Designing a minibinder for a transthyretin-like family protein from Ancylostoma ceylanicum

The binder covers a patch of strands and loops on this transthyretin-like protein, including the end of its chain, where charged and hydrophobic side chains lie together.

Target sequence: MEVLVLACFVSGVSPFLGSVQSVAVTGKLNCNGKPAENVKVKLYEREVLLDTLLDKGFSNETGEFYLEGSKQELSVIDPKVNIYHRCNYDGICLKKLSIKIPKNYVTEGETPTKVFEIGDVNLAGEFSGESTDCFN

Starting binder, a helical design of 80 residues: MDKKFKKRLKRKAKFLSKKDREELEKMLDSVDNSDDLKDFEEFFEAFEEEEKKNKNFKNLSDKEFIEEFLKFLKKWQKEN

Structure prediction before any mutation:
């Protein structure tokens, strides 16, 4: 067991920890047609107990964002992007919109070969499953 | 999250609007029921550390405490 693990680390592959997998996502955010600048966006891998953060950032002055990340995992990772915003919302927390990333956008390796495009999203919309988040 | 901290915060939150208080209380209640969200732990640890470093927190009225808490929360939301 230990000898096998050492040989795998030398080769850059670990049979006990799974393969490195990566994913990338991009989009453009607006609130009623105005670019939604400084909107917090987080890329997660969904797990049964806890989600793992892969990347985070903020939308730019045109409302655009790009995130990418990787994780070593035995099974195909289950990625999602969370968008935390205040469009049409004046409370103390943030609204959280979660969008699943299709598994066919997951790349074997550290560098994504495809980018999932969520498109131009109006944050004023009514999204099924949108929730409130105070601490993310 | 420490149940004493949660109760202290809920008690002091009466100075928020009804809408804001209900949002905060709902979120605080969900933290205790989670198989735990690492982001909540990081936030509360950061706030407790700030509270220890800033001894002015001992002397705040309930309203002033909530205002400082919301200021810290707003900064956290922008930075994390």
């Amino acid at each position: 067991m230990e000898v096998l693990v050492l040989a795998c680390f030398v080769s850059g592959v670990s049979p006990f920890l799974g393969s490195v997998q990566s994913v990338a996502v991009t989009g453009k955010l607006n609130c009623n047609g105005k670019p939604a600048e400084n909107v917090k966006v987080k890329l997660y891998e969904r797990e049964v107990l806890l989600d793992t953060l892969l990347d985070k950032g903020f939308s730019n002055e045109t409302g655009e964002f790009y995130l990418e990340g990787s994780k070593q995992e035995l099974s195909v990772i289950d990625p999602k992007v969370n968008i935390y915003h205040r469009c049409n919302y004046d409370g103390i927390c943030l609204k959280k919109l979660s969008i699943k990333i299709p598994k066919n956008y997951v790349t074997e390796g550290e560098t994504p070969t495809k980018v999932f495009e969520i498109g131009d999203v109006n944050l004023a919309g009514e999204f099924s499953g949108e929730s409130t988040d105070c601490f993310n | 999250m420490d149940k004493k901290f949660k109760k202290r915060l809920k008690r002091k939150a009466k100075f928020l609007s009804k809408k804001d208080r209900e949002e905060l209380e709902k979120m605080l209640d969900s933290v205790d029921n989670s198989d735990d969200l690492k982001d909540f732990e990081e936030f509360f640890e950061a706030f407790e550390e700030e509270e220890k470093k800033n001894k002015n927190f001992k002397n705040l009225s309930d309203k002033e405490f909530i205002e400082e808490f919301l200021k810290f929360l707003k900064k956290w939301q922008k930075e994390n």

All structures and binding outcomes here are model predictions, and experiments might show otherwise. Each mutant is made from the best design so far, the incumbent, and compared with it. Replacements are always in the binder.

Mutant 1. Is E23→Q/D39→E/F43→Y/L73→Q predicted to compromise binding? Result: Yes, severely. In the incumbent, binder E23 hydrogen-bonds to target Y89, binder D39 forms a salt bridge with target K42, and binder F43 and L73 lie against target F135. The mutant cannot be placed reliably. Added polarity around that ring may hurt, but no single replacement can be blamed.

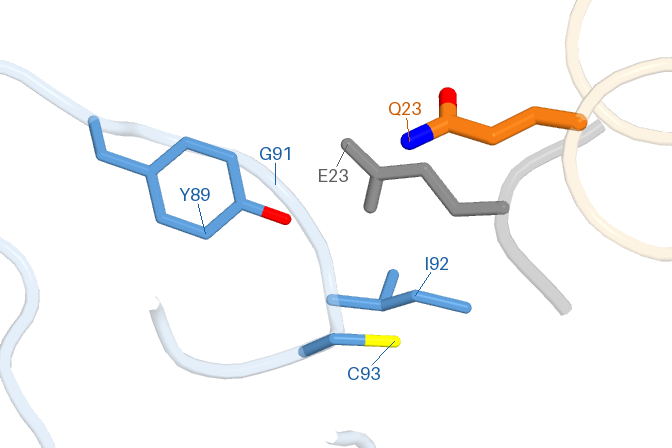
E23→Q near target Y89, I92 and C93, with the old side chain gray, the new one orange and target residues blue. Here and below, any dashes link polar atoms that lie close in one sampled model; the text goes by what most predictions agree on, which may be fewer bonds.

Mutant 2. Does predicted binding rise after E23→Y? Result: No, it falls sharply. The helix 2 glutamate hydrogen-bonds to target Y89 and the backbone of target I92. Tyrosine yields no dependable arrangement, perhaps because its bulky ring cannot reproduce those bonds.

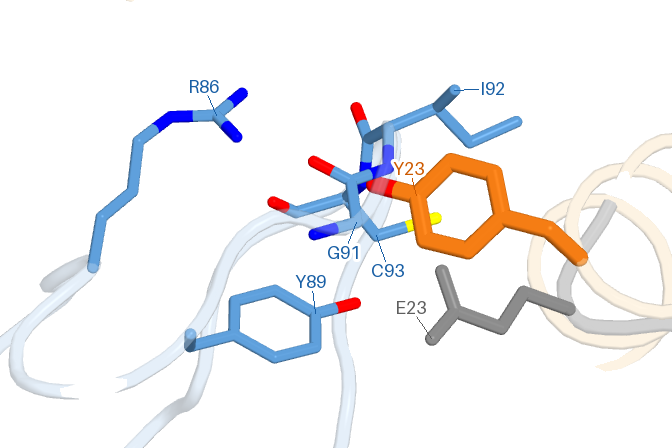
E23→Y near target R86, Y89, I92 and C93.

Mutant 3. What consequence does M27→Q have for modelled binding? Result: It becomes much stronger, and this mutant is the new incumbent. Like methionine, the helix 2 glutamine rests against target D133, C134 and F135, but it adds a hydrogen bond to the C134 backbone. An amide of similar length probably supplies a polar partner without sacrificing packing.

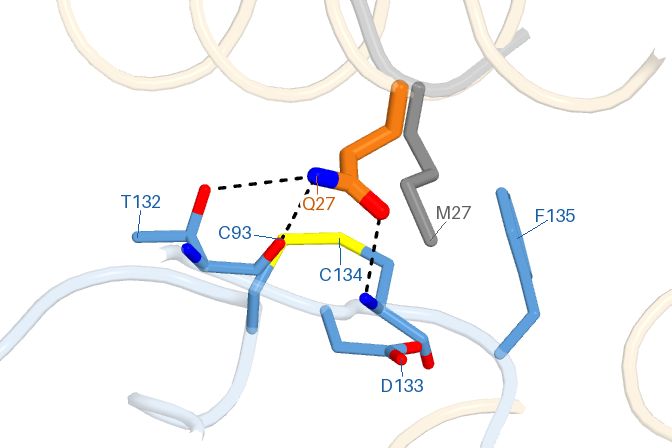
M27→Q beside target D133, C134 and F135.

Mutant 4. Is K19→Y/F43→Y/F69→Y expected to impair binding? Result: Yes, greatly, and no reliable complex emerges. Tyrosine cannot keep the salt bridge from binder K19 to target D90. Binder F43 and, marginally, F69 touch target F135, where extra hydroxyls may be unwelcome.

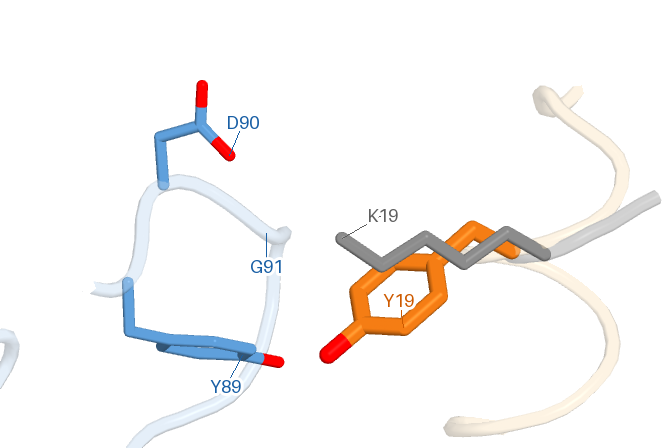
K19→Y near target Y89, D90 and G91.

Mutant 5. Does computed binding improve with D2→Y? Result: No, it drops steeply, leaving the binder's placement uncertain. This helix 1 aspartate has no lasting contact with the target, so contacts do not explain the loss.

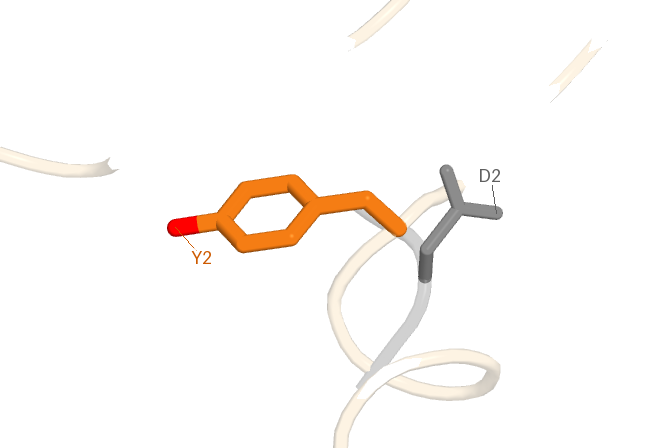
D2→Y, with no target residue close enough to draw.

Mutant 6. What does S17→P/E45→K do to predicted binding? Result: Binding strengthens, and both replacements carry forward. Neither loop position 17 nor helix 3 position 45 steadily touches the target, before or after. A stiffer loop or altered surface charge might help, though the contacts offer no explanation.

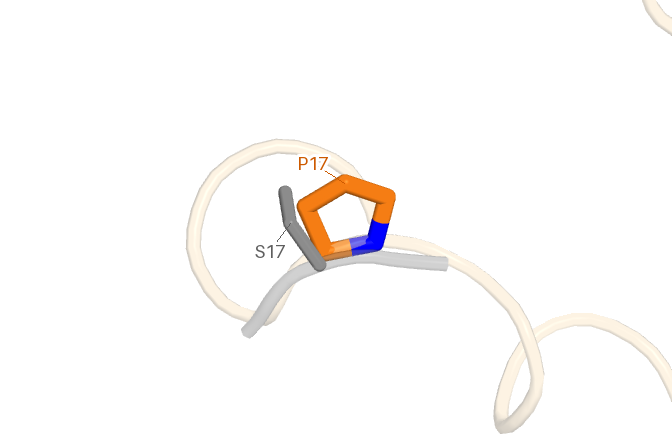
S17→P, with no target residue within drawing range.

Mutant 7. Does E23→I/L28→H/L73→Y/Q77→S compromise modelled binding? Result: Yes, heavily, with no trustworthy placement. In helix 5, binder Q77 hydrogen-bonds to the backbones of target I92 and C134, which serine may be too short to reach. Isoleucine also lacks a group to bond with target Y89, and two leucines against target F135 become more polar rings.

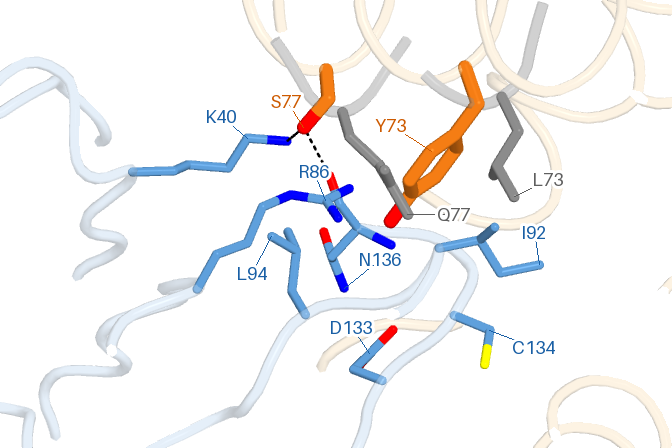
Q77→S and L73→Y near target K40, I92, L94 and C134.

Mutant 8. Does predicted binding rise after K78→R? Result: No, it stays about level, and the incumbent remains. Both side chains only graze target F58 from helix 5, and both are positive, which fits the lack of change.

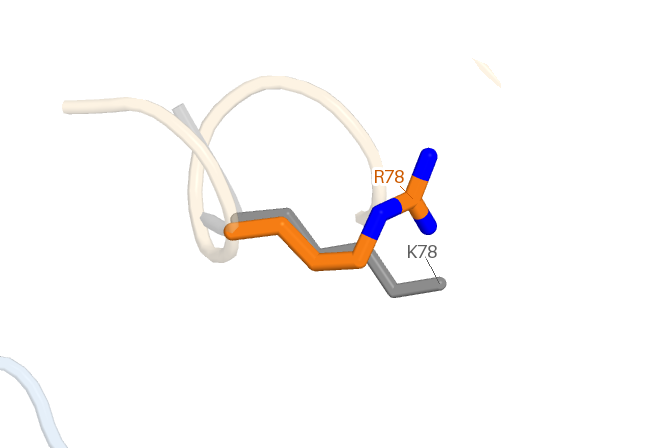
K78→R, with no target residue near enough to show.

Mutant 9. What consequence does K26→R/S34→G have for computed binding? Result: Essentially none, so neither is kept. Binder position 26 makes no steady contact. The loop serine merely brushes target L50, whereas glycine forms backbone hydrogen bonds with target L49 and D51. Losses elsewhere, including binder L24 against target F135, may offset that gain.

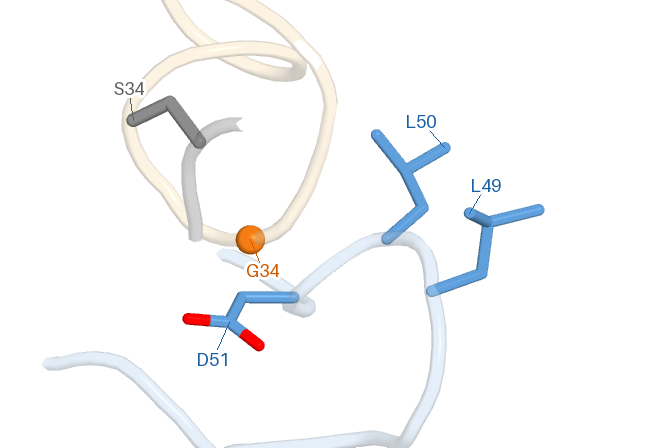
S34→G beside target L49, L50 and D51.

Mutant 10. Is E79→D/N80→E predicted to weaken binding? Result: Yes, binding is weaker. Binder position 79 still skims target F58, but the terminal residue's backbone hydrogen bond moves from target K42 to K56. Hydrogen bonds from binder D39 to target N136 and from binder W76 to the target F135 backbone disappear, suggesting a disturbed fit.

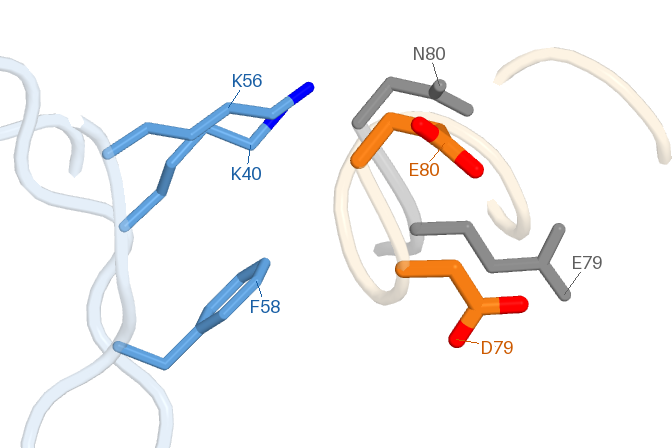
N80→E and E79→D near target K40, K56 and F58.

Mutant 11. Does modelled binding increase with S34→P/D35→E/K38→V/L73→Y? Result: No, it plunges, and the complex is uncertain. In the incumbent, binder S34, D35 and K38 meet the target loop at L50 and D51. Proline and valine could distort the start of helix 3, while tyrosine could crowd target F135.

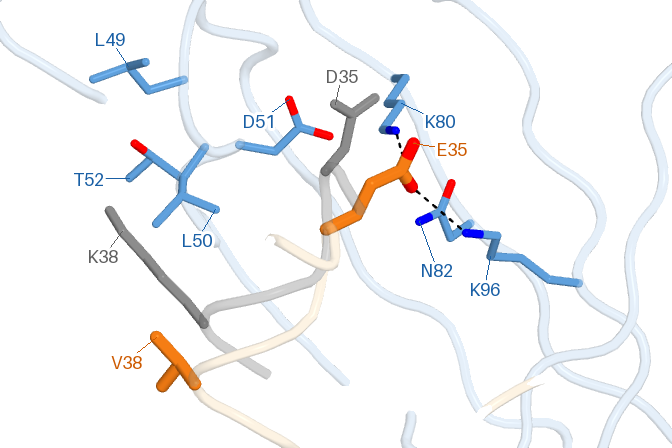
D35→E and K38→V near target L49, L50, D51 and K96.

Mutant 12. How does D35→S/L73→E affect expected binding? Result: It becomes far weaker, without a dependable placement. Serine removes a negative charge near target D51, which seems harmless in itself. Putting a charge where leucine lay against target F135 is the likelier cost, though this pair cannot prove it.

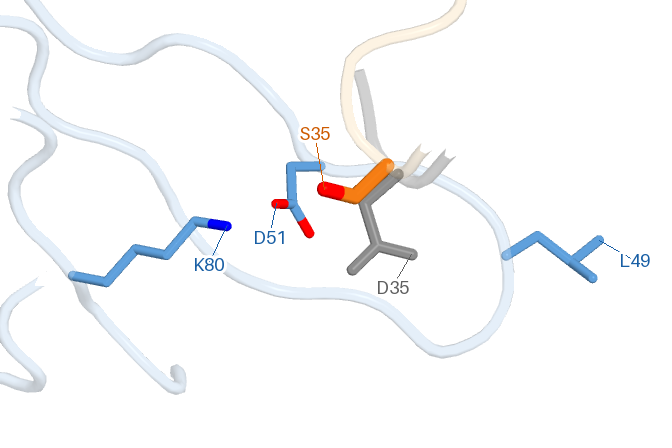
D35→S near target L49, D51 and K80.

Mutant 13. Does F44→Y compromise predicted binding? Result: Yes, binding declines. The helix 3 phenylalanine touches target F135, whereas tyrosine makes no steady contact. A new salt bridge from binder D35 to target K96 apparently does not compensate. The added hydroxyl may fit poorly among the binder's hydrophobic side chains.

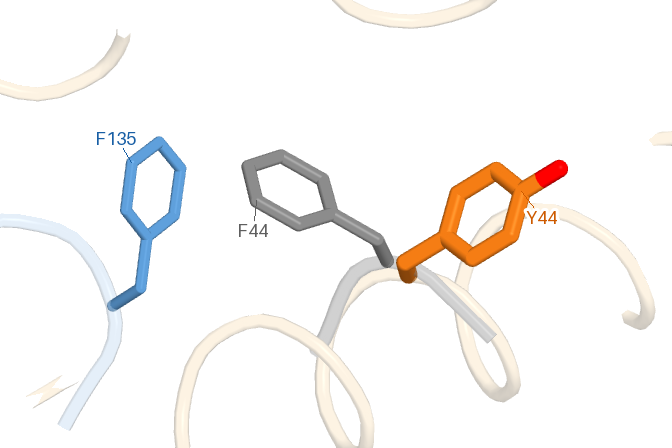
F44→Y near target F135.

Mutant 14. Does computed binding rise after E23→K/L73→F? Result: No, it falls a long way, and the model cannot settle on a complex. Lysine reverses the charge of the residue that bonds to target Y89, and phenylalanine adds bulk against target F135. Either could be responsible.

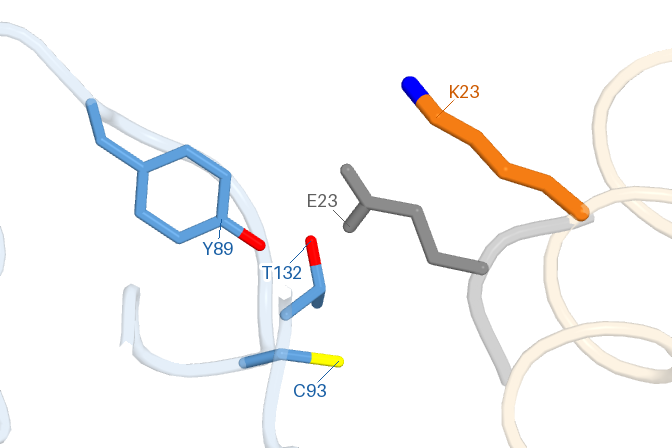
E23→K near target Y89, C93 and T132.

Mutant 15. What consequence does L28→Y/F43→L/F44→Y have for modelled binding? Result: It becomes much weaker. Binder positions 28 and 43 still meet target F135, but binder positions 44 and 73 no longer do. Reshaping several walls of this hydrophobic pocket probably spoils its fit around the ring.

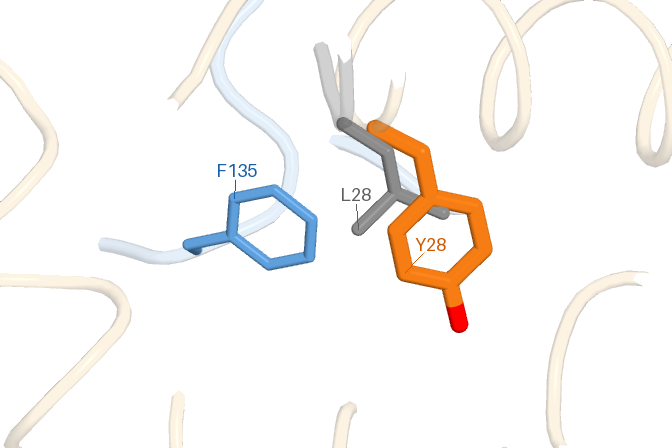
L28→Y beside target F135.

Mutant 16. Is S34→G/D35→N/E48→F/K74→R predicted to compromise binding? Result: No, binding strengthens, and this mutant becomes the incumbent. Asparagine gives up a backbone hydrogen bond with target D51 but removes a like-charge pairing there, plausibly easing repulsion. Glycine lightly touches target L49 and L50, arginine newly rests against target R86 despite their shared charge, and binder position 48 stays out of steady contact. The credit cannot be apportioned.

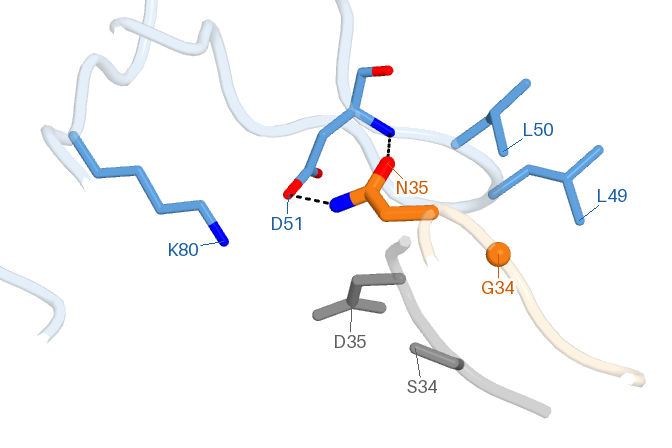
D35→N and S34→G near target L49, L50 and D51.

Mutant 17. Does expected binding rise after D2→Y/E25→L/F44→A? Result: Yes, it rises, and all three are kept. None of the new residues steadily touches the target, and alanine gives up phenylalanine's contact with target F135. Binder E23 regains hydrogen bonds to target Y89 and the I92 backbone, while binder D39 loses its salt bridge with target K42. The helices may settle differently, but the cause is unclear. D2→Y, harmful alone in an earlier design, is tolerated here.

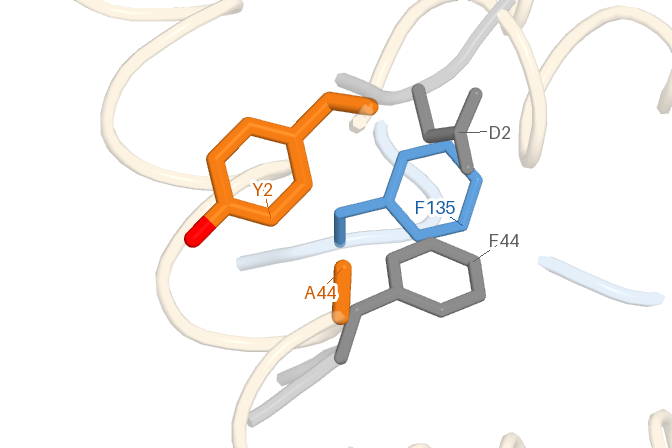
F44→A and D2→Y, with target F135 drawn.

Mutant 17 is the best design overall, with a confidently modelled interface and predicted binding far better than at the start.

Final sequence: MYKKFKKRLKRKAKFLPKKDREELLKQLDSVDNGNDLKDFEEFAKAFFEEEKKNKNFKNLSDKEFIEEFLKFLRKWQKEN

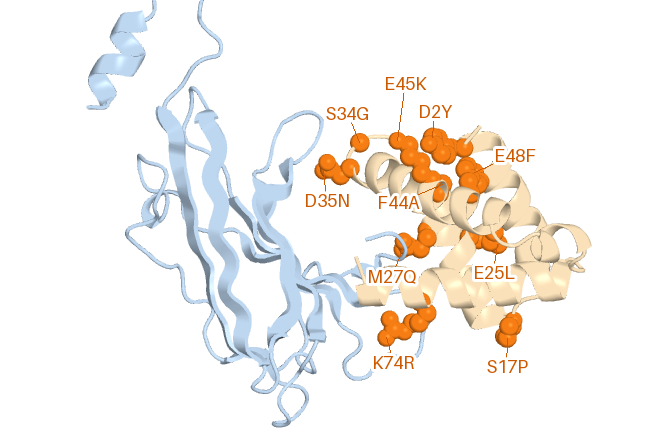
The whole final complex, with the target pale blue, the binder pale orange and side chains that differ from the start as orange spheres.

The predictions favor a hydrophobic pocket around target F135, built from binder L28, V31, F40, F43 and L73. Beside it, they favor polar side chains long enough to reach the target backbone: glutamine at binder position 27, the clearest single gain, glutamine at 77, and glutamate at 23, which also bonds to target Y89. At the edges, binder K19 pairs with target D90, binder L24 and L70 cover target I92, and neutral binder N35 hydrogen-bonds to target D51 in the final model.

The predictions disfavor replacing binder E23 or L73, although L73 changes only alongside other residues, and they disfavor the more acidic tail of E79→D/N80→E. Binder position 44 need not touch the target, since alanine serves in the best design, but tyrosine there weakens predicted binding. More broadly, the models suggest avoiding added hydroxyls, charge or bulk in the pocket around target F135.